# Antibody replacements against a Chromatiaceae antitoxin

Target, an antitoxin from Chromatiaceae: MTNWHERISVDEKILVGKPAIRGTRIAVDQIMDRLADGWTTEQILSAYPRLTREDVLAAIRFVTEVFREEDYVAIDKVRA

Starting antibody Fv, numbered sequentially along each chain: VH: EVKLQESGAELVKPGASVKLSCKASGYTFTDYEIDWVKQRPGQGLEWIGNIILFKNKINYNEKFKNKATLTVDTSSSTAYMQLSSLTSDDSAVYYCARRSYSDDDDEALGFEFWGQGTSVTVSS VL: DIVMTQSQKFMSTSVGDRVSITCKASQNVNDTVSWYQQKPGKSPKPLIYWASNRFTGVPDRFTGSRSGTDFTLTISNVQSEDLADYFCEQRGSGPWTFGAGTKLELK

Computed backbone of the complex, before any changes:
Amino acid sequence: MTNWHERISVDEKILVGKPAIRGTRIAVDQIMDRLADGWTTEQILSAYPRLTREDVLAAIRFVTEVFREEDYVAIDKVRA
Amino acid sequence: EVKLQESGAELVKPGASVKLSCKASGYTFTDYEIDWVKQRPGQGLEWIGNIILFKNKINYNEKFKNKATLTVDTSSSTAYMQLSSLTSDDSAVYYCARRSYSDDDDEALGFEFWGQGTSVTVSS
Amino acid sequence: DIVMTQSQKFMSTSVGDRVSITCKASQNVNDTVSWYQQKPGKSPKPLIYWASNRFTGVPDRFTGSRSGTDFTLTISNVQSEDLADYFCEQRGSGPWTFGAGTKLELK
């Protein structure tokens, strides 16, 4: 499993604190949007040459771990 | 101001080698790549390859991998391309070029910056 | 390799006209197409990136568009300084490839 902790950063001065690949302005959610749009990893790396394949894997791992912390509870009912 | 300054014209004999240079200025050299492009009259442009400095990676167009050797000297902000075993097909203008990147999300754009071109003439 | 086809090698025009230069990719390259202008003895000059966005300093009369794998550079109100060669480039898949060019000439 790719360890995302060394590859993803949160910095208020970068994209208003959105999770991004360390040392870039490439947001994790942007990478996920490209994957959802059907882009291959190679197409993503061509469009964002500052990324590595490991960075793309780290983005996937990060989102997966964040998603697991939600526990699938009825979120709207809890917040309302 | 981003500037790419290429070396002067070369007149060389078949079978020899030549080493072209591209001196970069006006930006942080190691934050970008340098690409090389060949242009023969009537043949259009051909991408030779690049050095991606922020990845320490060299990529070659398969067509040129036995013809061109790309190197860099970061202390002088200069990229080099050596062309070997020269033939008349290697007579062309050779450009170095650099892409720009989006300020918003670091997506690569087109080749915004070009050197002035180096003419190589291979004659017997 | 992805082939970028510019089917018209030459186009004749007059000052003030509207012309469209086409480029077709042999497979999907998304929006990764750029356009360049080149005059004799000069380096290419960038015009368009991401199929439709102008580089800084490029006049509004240059517009780019995409329909699937068909890309178009349109020059409205052609000026005498627009007479040049025009090339497309893709970076959807390596190696990066260029169209063979379209030369815009005066009638």

All structures here are predicted, and every binding outcome is computed from them rather than measured.

## Heavy K55Y + heavy D106Y

How does this mutant compare with the reference, the best design so far?

Prediction: Modelled binding is far weaker than the starting design's, and no reliable pose emerges. In the reference, heavy K55 (CDR-H2) hydrogen-bonds to the backbone of target P49 and L51. Heavy D106 (CDR-H3) bonds to target R25's backbone and lies against R25, I26 and R50. An acid plausibly suits those arginines better than tyrosine, but either replacement could be responsible.

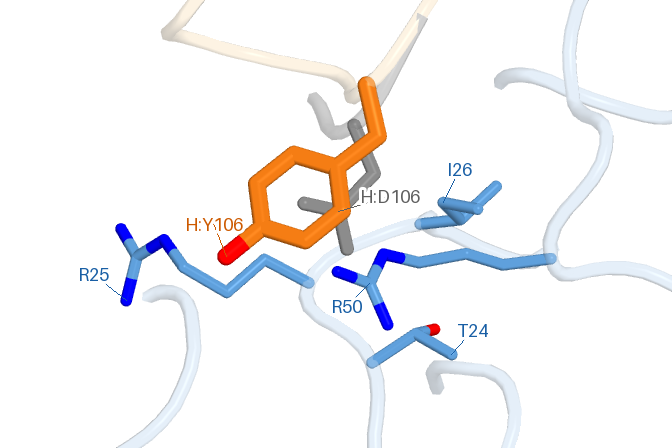
Heavy D106Y beside target T24, R25, I26 and R50, with the old side chain gray, the new one orange and the target blue. Only one of the repeated predictions is pictured each time, with dashes for its possible hydrogen bonds; the description keeps to bonds found in a majority of the models.

## Light N30L + light W96D

What follows from adding a leucine and removing a tryptophan?

Prediction: The modelled interaction gets weaker. Light L30 (CDR-L1) keeps asparagine's contact with target W39 and adds Q43, while light D96 (CDR-L3) loses tryptophan's faint touch on target S46. Heavy D105 and D106 also gain polar contacts, so the contacts do not explain the decline.

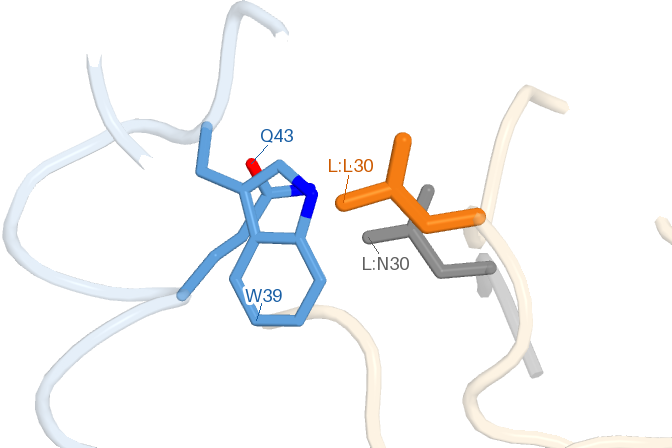
Light N30L beside target W39 and Q43.

## Light N30I

How does isoleucine alone fare here?

Prediction: It is predicted to strengthen binding, and this mutant becomes the reference. Light I30 rests against target W39 and Q43, and heavy D105 gains a hydrogen bond to target Q30. A nonpolar side chain probably suits the tryptophan ring. Leucine reached the same residues, which casts suspicion on light W96D in the previous mutant.

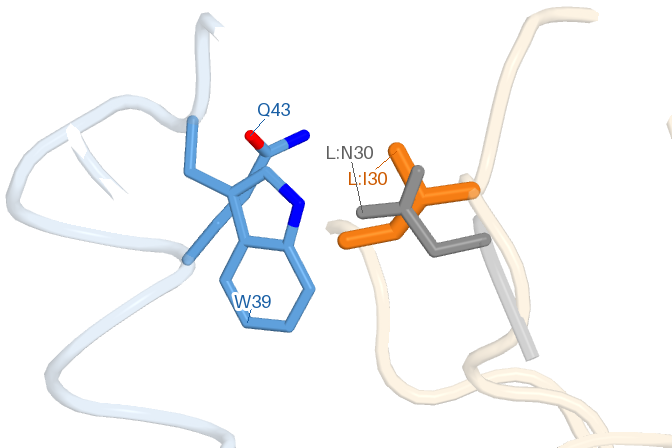
Light N30I beside target W39 and Q43.

## Heavy D104S

Does this CDR-H3 position need its charge?

Prediction: Computed binding is about the same, and the reference stays. Heavy residue 104 bonds to target R25 through its own backbone, which serine preserves. Heavy D105's bond to target Q30 disappears without evident cost.

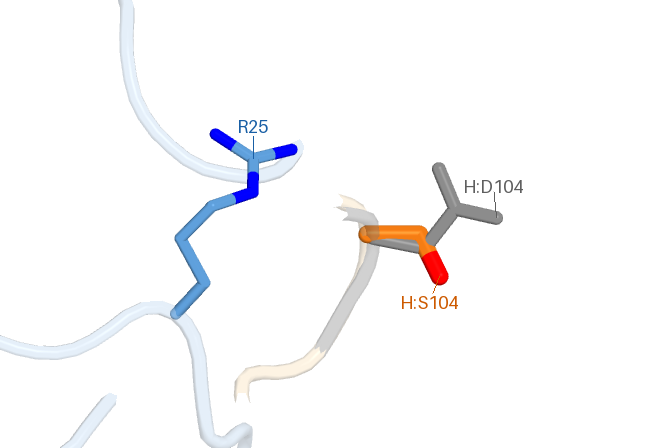
Heavy D104S beside target R25.

## Heavy F54L + heavy Y101A

What happens when two aromatics become aliphatic?

Prediction: The pair is expected to weaken binding greatly, leaving no dependable pose. In the reference, heavy F54 (CDR-H2) covers target P49 and R50, and heavy Y101 (CDR-H3) also meets P49. Flat rings pack well against proline, which may explain the loss, though the two effects cannot be separated.

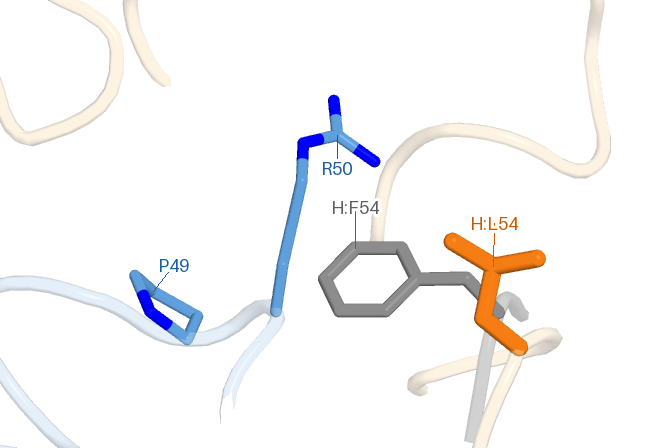
Heavy F54L beside target P49 and R50, with the mutant laid onto the earlier design's pose.

## Heavy F54I + heavy D105S

What do isoleucine and serine do together?

Prediction: The modelled interaction gets much weaker. Heavy I54 keeps target R50 but loses P49. Heavy S105 gives up the bond to target Q30 and only grazes R25, while the backbones of heavy D103 and D104 release R25. New contacts with target R50 and E42 apparently cannot compensate.

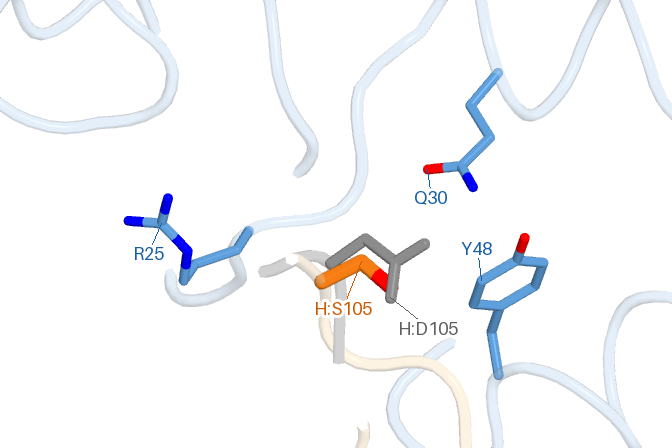
Heavy D105S beside target R25, Q30 and Y48.

## Light D31Y

What does a ring at this CDR-L1 position do?

Prediction: Modelled binding hardly changes, so the replacement is not kept. Tyrosine packs against target W39, which aspartate only brushed, and heavy E107 reaches target A47. However, light W50 loses target W39 and A47, and light R91's backbone loses its bond to target S46. The gains and losses seem to cancel.

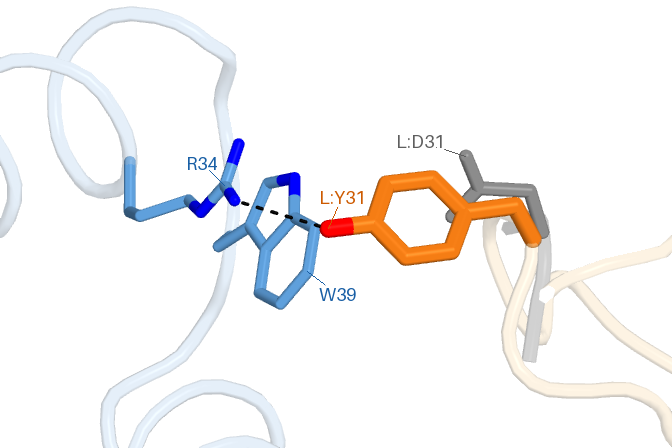
Light D31Y beside target R34 and W39.

## Heavy Y101V

Can valine stand in for tyrosine?

Prediction: Valine is predicted to weaken binding. It loses target P49 and finds no lasting partner, probably because it is too short. Heavy D106 also stops packing against target R50, and light R91 loses a bond to target S46, despite gains elsewhere at target Q43, S46 and A47.

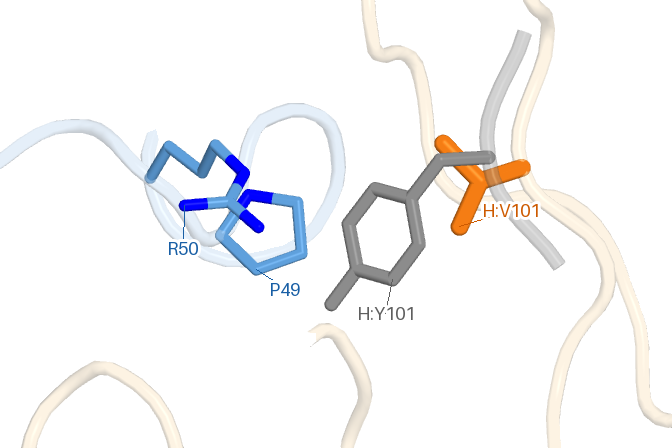
Heavy Y101V beside target P49 and R50.

## Heavy D31N

What happens when this CDR-H1 acid becomes an amide?

Prediction: Computed binding stays level and the reference stands. Both residues bond to target R50 through their backbone, so the charge appears dispensable.

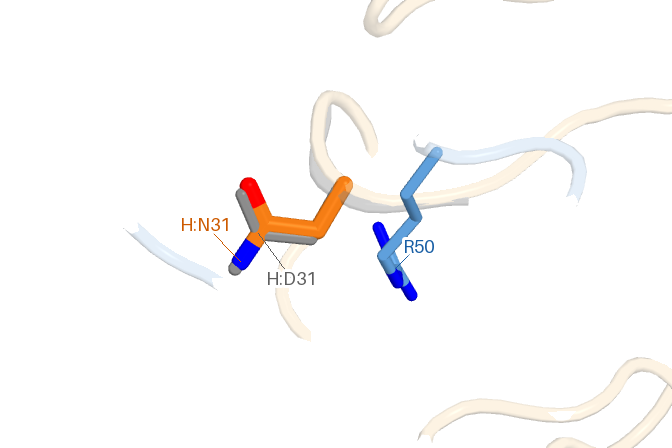
Heavy D31N beside target R50.

## Heavy F54N + light G92S

How do two small polar residues fare?

Prediction: Modelled binding falls sharply, and the pose is uncertain. Asparagine lacks the ring that heavy F54 lays over target P49 and R50. Serine adds bulk in CDR-L3, where light G92 just skims target Q43. Either could matter.

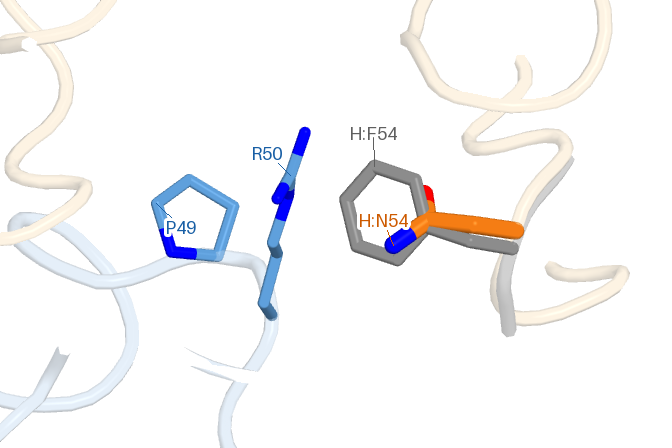
Heavy F54N beside target P49 and R50.

## Heavy Y101K + light G92T

What is the effect of lysine paired with threonine?

Prediction: They are predicted to weaken binding severely, with no trustworthy pose. Heavy K101 removes a ring from target P49 and may repel nearby R50. Light T92 might also strain a loop shaped around glycine, but neither cause is isolated.

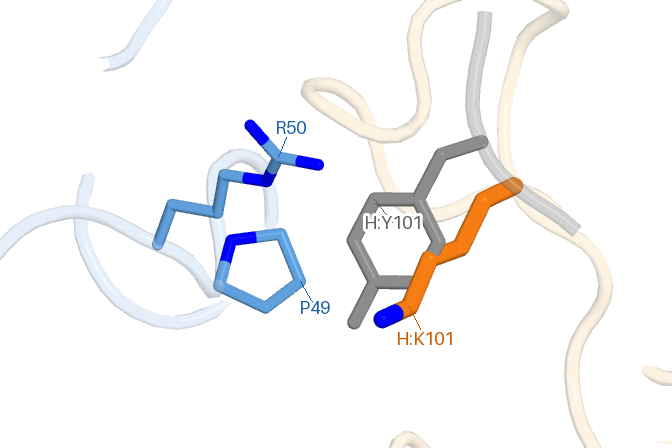
Heavy Y101K beside target P49 and R50.

## Heavy F54W + heavy K55I

How does CDR-H2 respond to two hydrophobic replacements?

Prediction: The modelled interaction weakens. Heavy W54 still covers target P49 and R50, and heavy Y101 gains R50. Heavy I55, however, gives up lysine's bonds to the backbone of target P49 and L51 and makes no stable contact instead. That uncompensated loss may contribute, as may tryptophan's bulk.

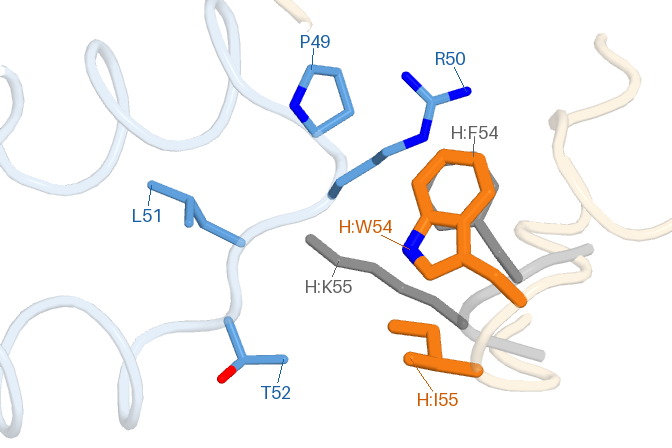
Heavy F54W + heavy K55I beside target P49, R50, L51 and T52.

## Heavy F54I + light R91Y

What happens when one chain loses a ring and the other gains one?

Prediction: Computed binding is far weaker, and no pose can be trusted. In the reference, light R91 (CDR-L3) hydrogen-bonds to both the backbone and side chain of target S46, a network tyrosine is unlikely to reproduce. Heavy F54I also appeared in an earlier, much weaker modelled complex, so the arginine's share is unclear.

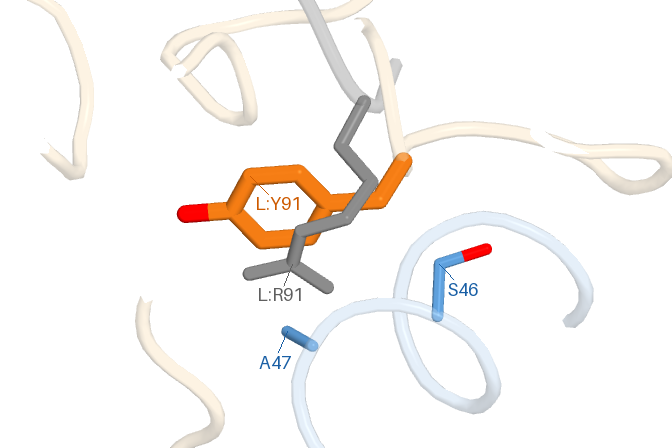
Light R91Y beside target S46 and A47.

## Heavy Y101F

Does the tyrosine hydroxyl matter?

Prediction: Removing it is expected to weaken binding. Yet heavy F101 keeps target P49 and adds R50, and heavy D106 gains a salt bridge to R50. The contacts leave this outcome unexplained, but a ring alone appears insufficient.

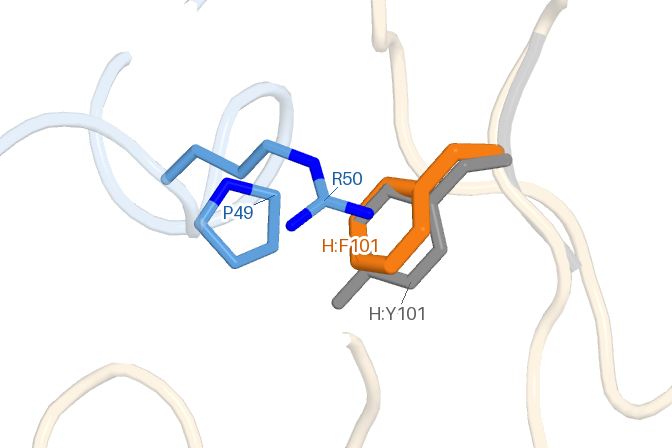
Heavy Y101F beside target P49 and R50.

## Heavy K55V + light T32M

What do valine and methionine bring?

Prediction: The modelled interaction gets stronger, and both enter the reference. Heavy V55 trades lysine's hydrogen bonds for packing against target R50 and T52, which isoleucine did not achieve beside heavy W54. Light M32 (CDR-L1) reaches target S46 and A47, where threonine had no regular contact. Heavy F54 shifts from target P49 to T24, heavy I52 takes up P49, and heavy Y101 adds R50. Broader packing probably helps, though neither replacement can claim the gain alone.

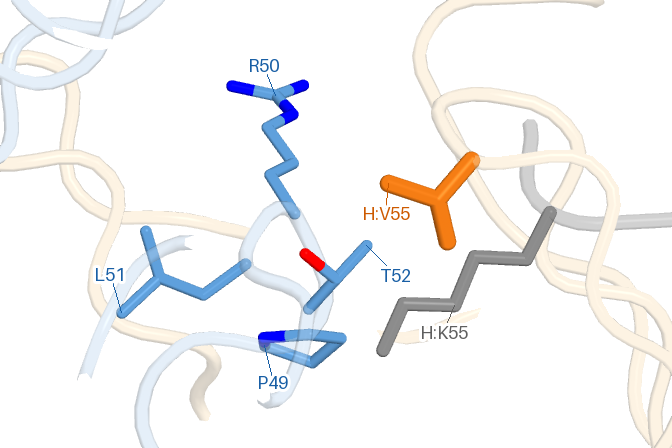
Heavy K55V beside target P49, R50, L51 and T52.

## Heavy D104L + heavy E107L

What follows when two CDR-H3 acids become leucines?

Prediction: Together they are predicted to strengthen binding, and both are kept. Heavy L104 retains the backbone bond to target R25, as serine did. Heavy L107 keeps glutamate's contact with target Y48 and adds A47. Leucine plausibly suits that largely nonpolar patch, but its contribution is not isolated.

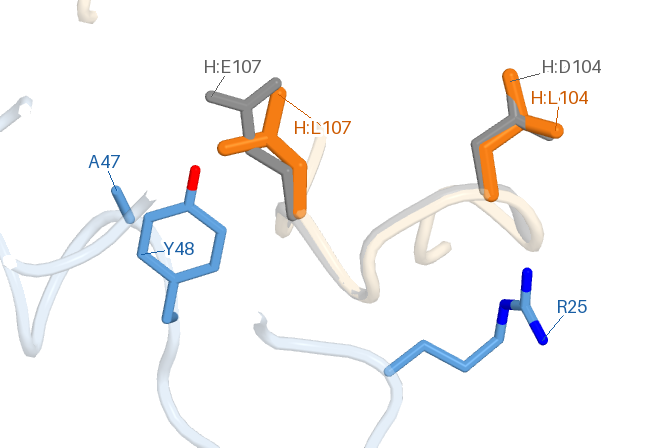
Heavy D104L + heavy E107L beside target R25, A47 and Y48.

## What the predictions favor

The best design carries light N30I + T32M and heavy K55V + D104L + E107L. It has a confidently modelled interface and far stronger predicted binding than the start.

Its sequence: VH: EVKLQESGAELVKPGASVKLSCKASGYTFTDYEIDWVKQRPGQGLEWIGNIILFVNKINYNEKFKNKATLTVDTSSSTAYMQLSSLTSDDSAVYYCARRSYSDLDDLALGFEFWGQGTSVTVSS VL: DIVMTQSQKFMSTSVGDRVSITCKASQNVIDMVSWYQQKPGKSPKPLIYWASNRFTGVPDRFTGSRSGTDFTLTISNVQSEDLADYFCEQRGSGPWTFGAGTKLELK

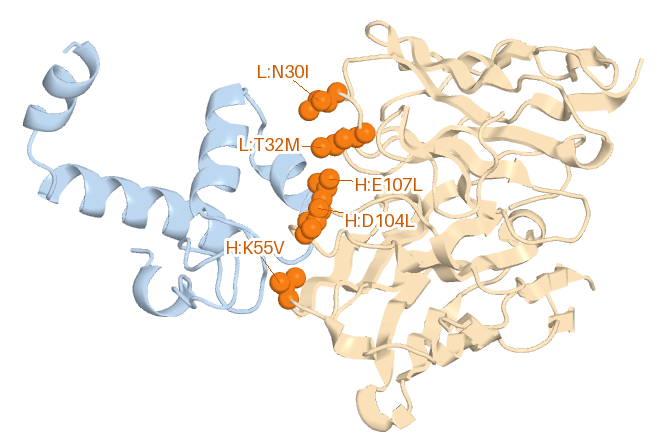
The whole final complex, with the target pale blue, the binder pale orange and side chains that differ from the start as orange spheres.

The predictions favor nonpolar side chains at light 30 and 32, both facing target W39 and Q43 in this design, and at heavy 107, facing target A47 and Y48. Around target P49, R50 and T52, they favor heavy F54, V55 and specifically tyrosine at 101. The evidence for heavy 54, 55 and 107 and light 32 comes only from paired replacements.

Polar contacts complete the modelled interface: heavy D106 with target R25 and R50, heavy D105 with target Q30, and light R91 with target S46. Heavy 31 and 104 bond through their backbones and tolerate the replacements tried.

The predictions argue against replacing heavy F54 or Y101 and, less directly, heavy D105 or D106 and light R91, G92 or W96. They also discourage crowding target W39 with another ring at the expense of light W50's contacts.